# A three-helix binder on an aromatic surface: worked questions

Target, a STAS/SEC14 domain-containing protein from Pseudomonadota: MITTDIMPERVEMRAYGTVTLSDCKAFEEASNYRVLFNRPIDLLLDLRSMTGYSLDVAIEEWRYARAHPSDFRRIAVLTDDQFVTWGAWFSQFVVDADIRIFETERAARRWLDDNSLLEESGSTLH

Starting binder, a 77-residue minibinder: GISDADLLAIKAAIAEPDPEKGLAILDYVRKNSEDQSEEVLKLLEAARVMVENREFMENEPARFAEKLREYAKRLKQ

Structure prediction before any mutation:
């Protein structure tokens, strides 16, 4: 199961239990919608409560990443799991995004908001 | 592009607890892949770096992550 939040500056996805292909597709639809307005976008992936994923999710993640190599600027992955961490590192060979692993949401948000001044306060044309 | 079976094999090699078994999986994929493009060969090399450096990944993950990120940027150029 996942939850997805679409925000002006990023998409936030949180996984709970087993991630299914349907969950993966729901994330893709949210991301595809958000990038219609601008790209690249930032991504927060909270995988701390993920316990597993089906093999078809692994395939779909790969196909999506290859089809969208420039959609993402920064991807913050929340996890303390070594295998999740290693998988996220491998994704760096497919996408242009800067991918970093965090154990706390505070650290992840701090990194994602690092230059939010360019996206939020740098423009007076709101 | 890379077949589903080959992709899953590469991911399994990275996750394999025994690095020698992981390397054997990668060698099998390289020898038997129907797609021998530069892209697939670069992915196999990337996975091989991760499997060969299991101890570095486990002991100094932040330093390994930085080096791997730099390597990935070079391969994509």
């Amino acid at each position: 199961m996942i939850t997805t939040d679409i925000m002006p500056e990023r998409v936030e996805m949180r996984a709970y239990g087993t991630v299914t292909l349907s969950d993966c597709k729901a994330f893709e639809e949210a991301s595809n919608y958000r990038v219609l307005f601008n790209r690249p976008i930032d991504l927060l992936l909270d995988l701390r409560s993920m316990t597993g994923y089906s093999l078809d999710v692994a395939i779909e993640e790969w196909r999506y990443a290859r089809a969208h190599p420039s959609d993402f600027r920064r991807i913050a992955v929340l996890t303390d799991d070594q295998f999740v961490t290693w998988g996220a590192w491998f994704s760096q060979f497919v996408v242009d995004a800067d991918i970093r692993i965090f154990e706390t949401e505070r650290a992840a948000r701090r990194w994602l908001d690092d230059n939010s001044l360019l996206e939020e306060s740098g423009s007076t044309l709101h | 592009g890379i077949s589903d079976a080959d992709l899953l094999a590469i991911k399994a090699a990275i996750a394999e607890p025994d690095p020698e078994k992981g390397l054997a999986i990668l060698d099998y994929v390289r020898k038997n892949s129907e797609d021998q493009s530069e892209e697939v060969l670069k992915l196999l090399e990337a996975a091989r770096v991760m499997v060969e450096n299991r101890e570095f990944m486990e002991n100094e993950p932040a330093r390994f992550a930085e080096k791997l990120r730099e390597y990935a940027k070079r391969l994509k150029q």

Every structure and every binding outcome below is computed; nothing has been measured.

The target's site is mostly helical and rich in aromatic side chains: W62, W86, W89, F90 and F93, with L55, I59 and F83 adding apolar surface. R63 and R66 bring positive charge. Beyond F93 the chain runs through V94, V95, D96 and A97 to D98, I99 and R100, where polar groups and backbone are within reach.

The starting binder meets this site with helices 1, 3 and 4. It is the first reference, and each step changes the reference of the moment.

## The aromatic patch under helices 1, 3 and 4

How is the predicted favourability of binding affected by I10V + A47R + F64A? It goes down, by a large margin, and the reference stays. In the reference, the binder's I10 lies against the target's F90, A47 just reaches F90, and F64 covers W89. The variant's modelled complex is too uncertain to read new contacts from. Two of the new side chains are smaller and one is charged, which probably suits aromatic neighbours poorly, but the three mutations can't be separated.

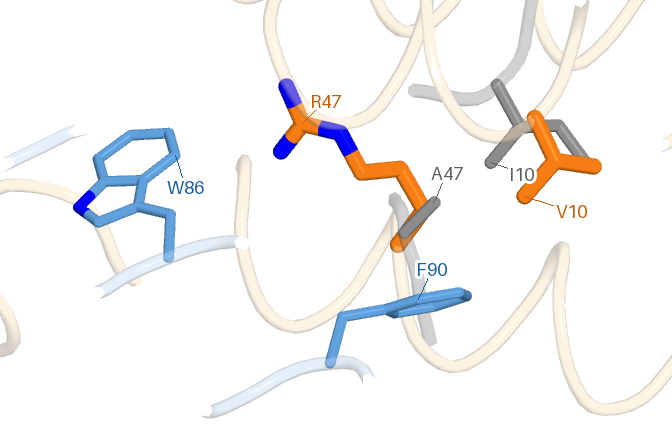
I10V and A47R on the binder, in orange over the old side chains in gray, with the target's W86 and F90 in blue. Here and below, any dashes link polar atoms that lie close in one sampled model; a bond that most other predictions lack is treated as absent in the text.

How should the L43P + F64Y + A65L variant be ranked against the reference in predicted binding? Far below it, so the reference is kept. L43 sits in helix 3 against the target's W62 and F90, while F64 and A65 in helix 4 both rest on W89. No dependable contacts can be read for the replacements. Proline fits badly inside a helix, so L43P is a likely contributor, though the step doesn't isolate it.

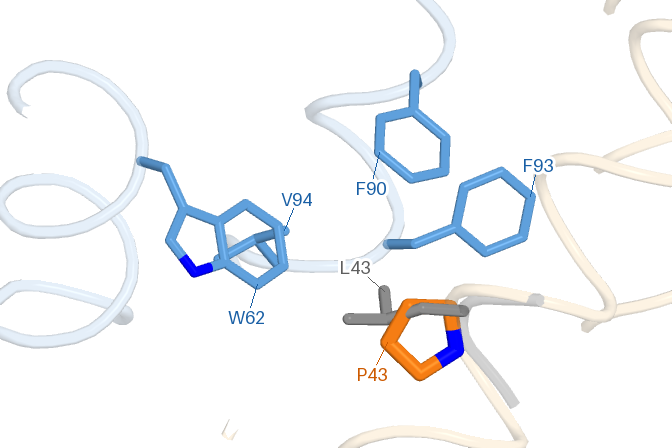
L43P laid onto the earlier design's pose, with the target's W62, F90, F93 and V94.

Is predicted binding better after L7F + L43D + R69E, or not? Not; it is much worse, and the reference doesn't change. L7 packs against the target's W62, and L43 spans W62 and F90. R69 lies along Q92, with its positive charge near that of R100. The variant's interface is not modelled reliably enough to show what replaces these contacts. Aspartate puts a charge where leucine met aromatic rings, which may be costly, but all three mutations share the result.

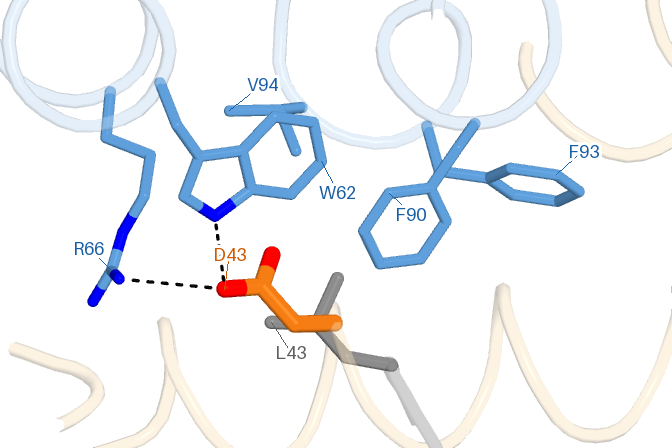
L43D on helix 3 of the binder, with the target's W62, R66, F90, F93 and V94.

Would the L8W + E39D + R69Y variant be expected to bind the target less well than the reference? Yes, far less well, and none of it is carried forward. L8 touches the target's L55 and I59, E39 forms a salt bridge with R66, and R69 lies on Q92 near R100. The new contacts can't be trusted enough to describe. Tryptophan is much bulkier than leucine and may not fit beside L55 and I59, but that remains a guess among three mutations.

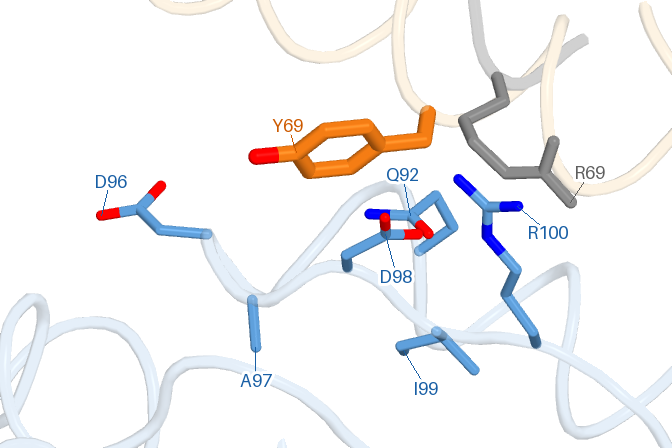
R69Y on helix 4, with the target's Q92, D96, A97, D98, I99 and R100.

Could you be kind and say whether, after A47L, the binder is predicted to attach to the target better than before? No, it attaches much less well, and A47 stays. This mutation stands alone, so the loss belongs to it. A47 has only a marginal contact with the target's F90, and the leucine variant gives no reliable pose to compare. The likely reason is size: there may be no room here for a larger side chain.

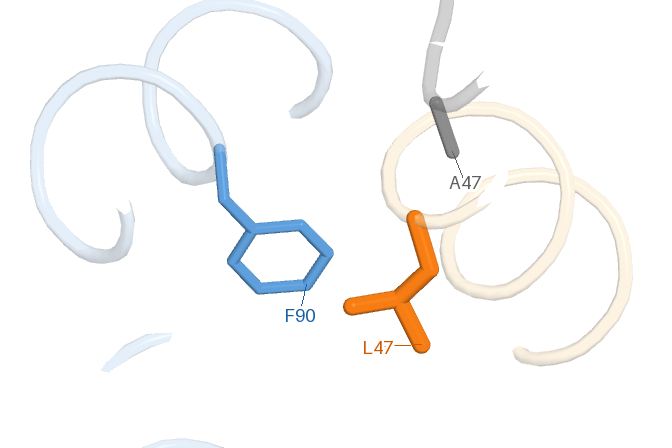
A47L on helix 3, with the target's F90.

## Helix 4 beside the strand, and its neighbour M57

Hypothetically, would A72R make this binder worse at binding the target, or better? Better, by prediction, and R72 becomes part of the reference. A72 lies against the target's Q92 and F93. R72 keeps both contacts, adds hydrogen bonds to the backbone of Q92, V95, D96 and A97, and forms a salt bridge with D98. L43 also gains F93, while R69 loses its packing on Q92 and K76 its hydrogen bonds to the backbone of Q92 and V95. Arginine's charge and hydrogen-bonding capacity plausibly outweigh those losses.

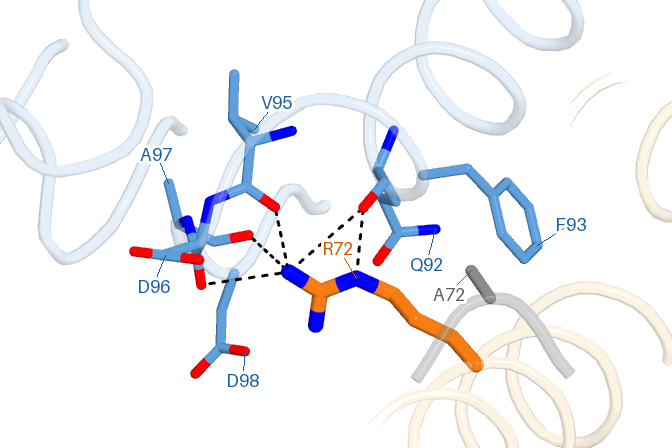
A72R on helix 4, with the target's Q92, F93, V95, D96, A97 and D98.

How does M57F affect the predicted favourability of binding? It goes down sharply, so M57 is retained. Both side chains pack on the target's W86 and W89. Elsewhere, E58 loses its contact with W86 and R72 its salt bridge with D98, while K76 gains a salt bridge with D96. These modest exchanges don't account for so large a drop, and its cause stays open.

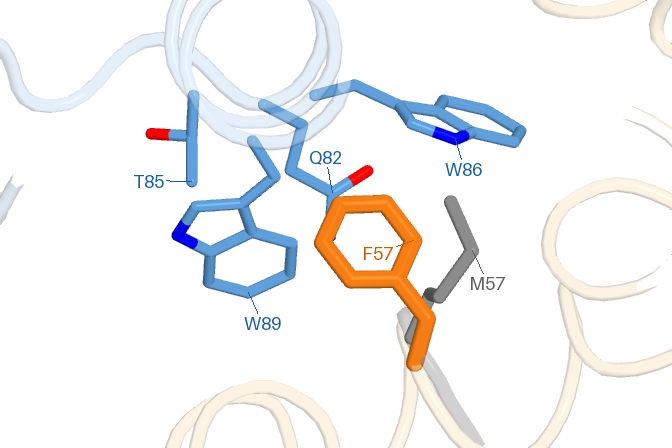
M57F on helix 3, with the target's Q82, T85, W86 and W89.

Where should the K11L + R72L + K73R variant rank against the reference in predicted binding? Below it, and the reference holds. L11 meets the target's F90 where K11 met W62, and residue 73 has no steady contact either way. L72 still packs on Q92 and F93 but loses the backbone hydrogen bonds and the salt bridge with D98. L43 and L75 both lose F93. Small gains appear too: I2's backbone hydrogen-bonds to R63, A46 reaches F90, and R69 packs on R100. Leucine can't replace arginine's polar contacts, a probable part of the loss, though K11L and K73R came with it.

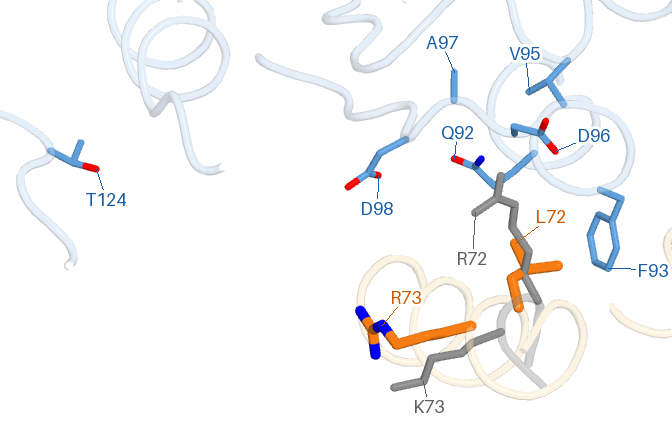
R72L and K73R on helix 4, with the target's Q92, F93, V95, D96, A97, D98 and T124.

## Helix 1 and the loop before it

Is binding predicted to be better after L7V + K11F + A46G, or not? Better, yes, and all three mutations enter the reference. V7 touches the target's I59 as well as W62, and F11 covers both W62 and F90, where K11 packed on W62 alone. G46 keeps only a trace of A46's contact with F93. L43 gains V94, and K76 gains a salt bridge with D96. An aromatic ring in place of a charged lysine plausibly suits W62 and F90, but the credit belongs to the set.

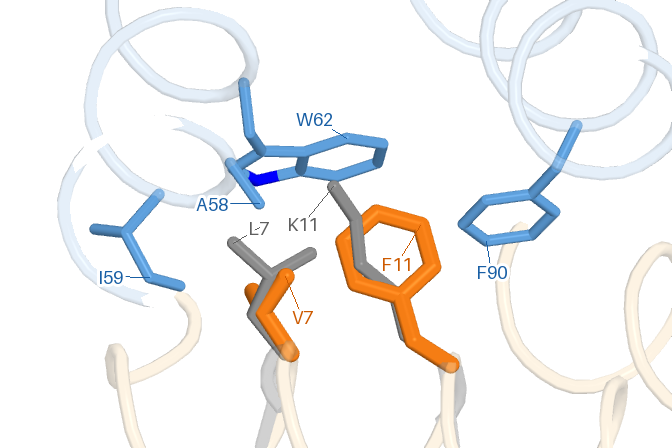
K11F and L7V on helix 1, with the target's A58, I59, W62 and F90.

Would the I2P + V49F + Y71F variant be expected to bind the target less well than the reference? No, it would bind better, and it becomes the new reference. I2 has only faint contact with the target's W62 and R66, whereas P2 packs on R66. Residue 49 has no steady target contact before or after, and residue 71 stays on F93. A47 loses its contact with F90. Phenylalanine drops tyrosine's hydroxyl yet keeps the ring, which may suit F93, but the step doesn't show which mutation matters.

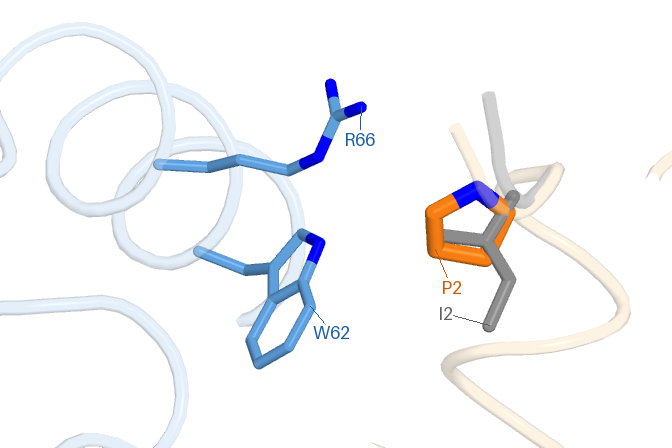
I2P in the loop before helix 1, with the target's W62 and R66.

## The tryptophan edge and helix 1

Could you kindly say whether P61E makes the binder attach better, by prediction? No, it attaches less well, and P61 remains. Proline and glutamate both pack on the target's W89. M50 gains F93 and R72 regains a salt bridge with D98, but K76 loses its hydrogen bond to the backbone of V95. A likely reason is that a charged side chain suits the face of W89 less than an apolar one.

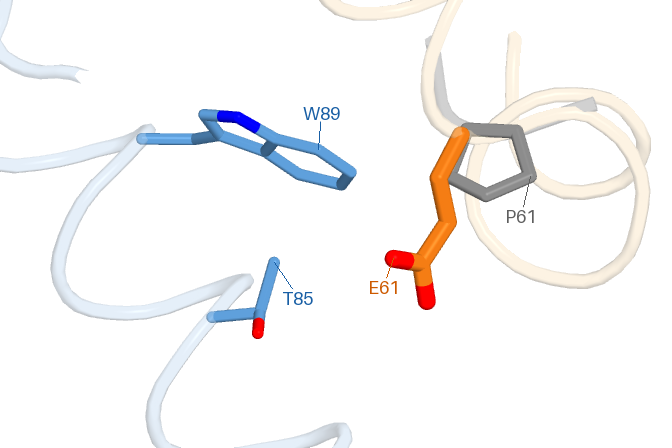
P61E at helix 4, with the target's T85 and W89.

Hypothetically, would V7T make this binder worse at binding the target, or better? Neither, by prediction; the two come out about level, and V7 stays in the reference. Both side chains pack on the target's I59 and W62, and A47 picks up F90 in the variant. Threonine is close to valine in size, which probably explains why the contacts survive.

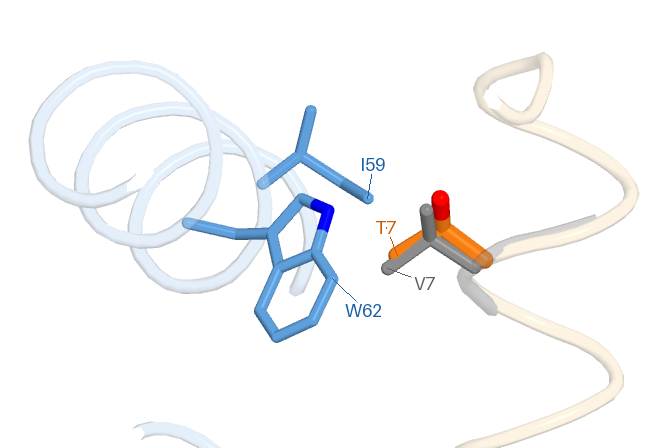
V7T on helix 1, with the target's I59 and W62.

What does R54H do to the predicted favourability of binding? It is essentially unaffected, and the reference keeps R54. Arginine and histidine both pack on the target's W86, and no other contact changes. It seems that either side chain can cover this ring well enough.

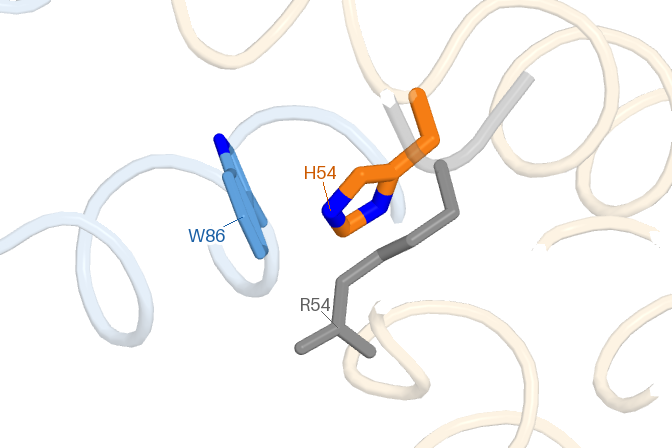
R54H on helix 3, with the target's W86.

How should the G1A + L8M + L68R variant rank against the reference in predicted binding? Far below it, so nothing is carried forward. Residue 1 scarcely meets the target's R66 either way, and residue 8 keeps L55 and I59. L68 bridges W89 and F93; R68 keeps W89, loses F93, and gains packing and a hydrogen bond with Q92 plus another to the backbone of I99. L43 loses F93 and V94, and K76 loses its hydrogen bond to the backbone of V95. Placing a charge where leucine met two aromatic rings may cost more than the new hydrogen bonds return, although the mutations were made together.

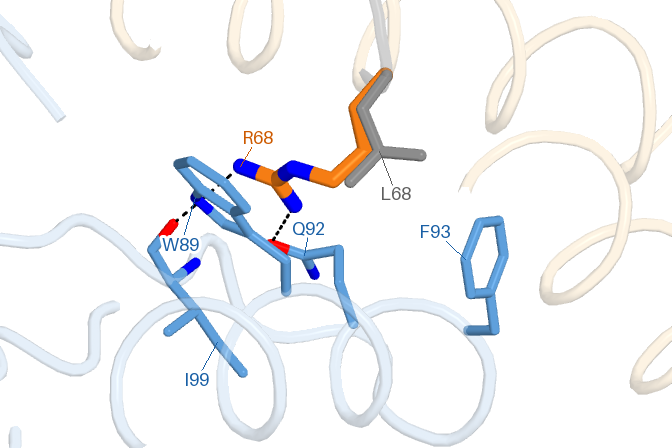
L68R on helix 4, with the target's W89, Q92, F93 and I99.

Is predicted binding better after D4Q + E58H + R69Q, or not? Not; it is worse, and the reference stands. Q4 still packs on the target's I59 but loses D4's salt bridge with R63. H58 keeps W86 and adds a hydrogen bond to Q82, while Q69 swaps a like charge near R100 for a hydrogen bond to Q92. Uncharged glutamine can't form a salt bridge, so D4Q is the likeliest source of the loss, but it isn't tested alone.

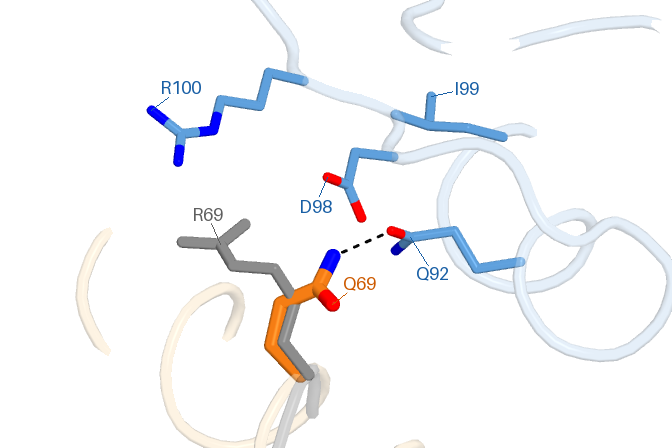
R69Q on helix 4, with the target's Q92, D98, I99 and R100.

Would the I14Q variant be expected to bind the target less well than the reference? Yes, less well, and I14 is kept. I14 packs on the target's W86 and F90; Q14 holds only F90. Around it, V7 loses I59 and L43 loses F90 and F93, while A47 gains F90 and M50 gains F93. A polar side chain is probably a poorer partner for these rings.

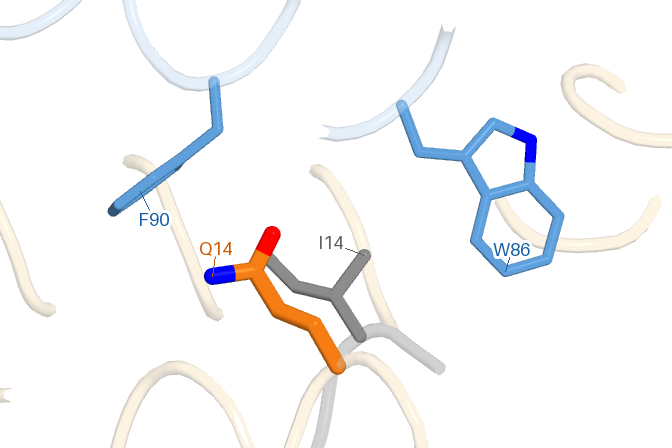
I14Q on helix 1, with the target's W86 and F90.

## The whole interface

The best design overall is the reference that came out of I2P + V49F + Y71F. It also carries A72R and L7V + K11F + A46G, and it is predicted to bind far better than the starting binder.

Final binder: GPSDADVLAIFAAIAEPDPEKGLAILDYVRKNSEDQSEEVLKLLEGARFMVENREFMENEPARFAEKLREFRKRLKQ

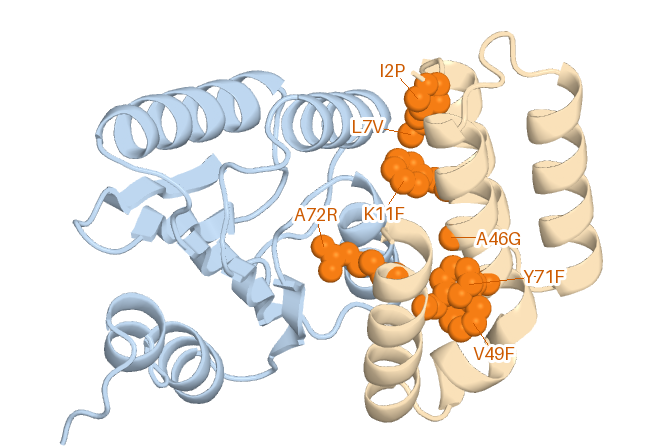
The whole final complex, with the target in pale blue, the binder in pale orange, and the side chains that differ from the start as orange spheres.

## What this target wants from a binder

The predictions favor an apolar binder face against the target's W62, W86, W89, F90 and F93. Positions 10, 14, 43, 64, 65 and 68 carry much of it. I14 has the clearest support, since I14Q alone lowers predicted binding. Changes at the others also accompany losses, but only in groups. At position 11, phenylalanine belongs to a favorable set, again without separate proof.

Size matters as much as polarity. A47 should stay small, as A47L alone is predicted to be very harmful. M57 is better left as methionine and P61 as proline. Position 7 accepts valine or threonine, and position 54 arginine or histidine, with little predicted difference.

Near D96 and D98, the chemistry changes. Arginine at position 72 is the best-supported gain: it packs on Q92 and F93 while hydrogen-bonding to the nearby backbone. K76 adds a positive charge beside D96. On the other side, acidic D4 and E39 pair with R63 and R66 and look worth keeping, though each was changed only alongside other mutations.

What to avoid, then, is charge or polarity facing the aromatic rings, bulk at position 47, and proline within helix 3. Position 69 remains unsettled: its arginine sits near the like-charged R100, yet every replacement came in a losing group, so none has been judged by itself.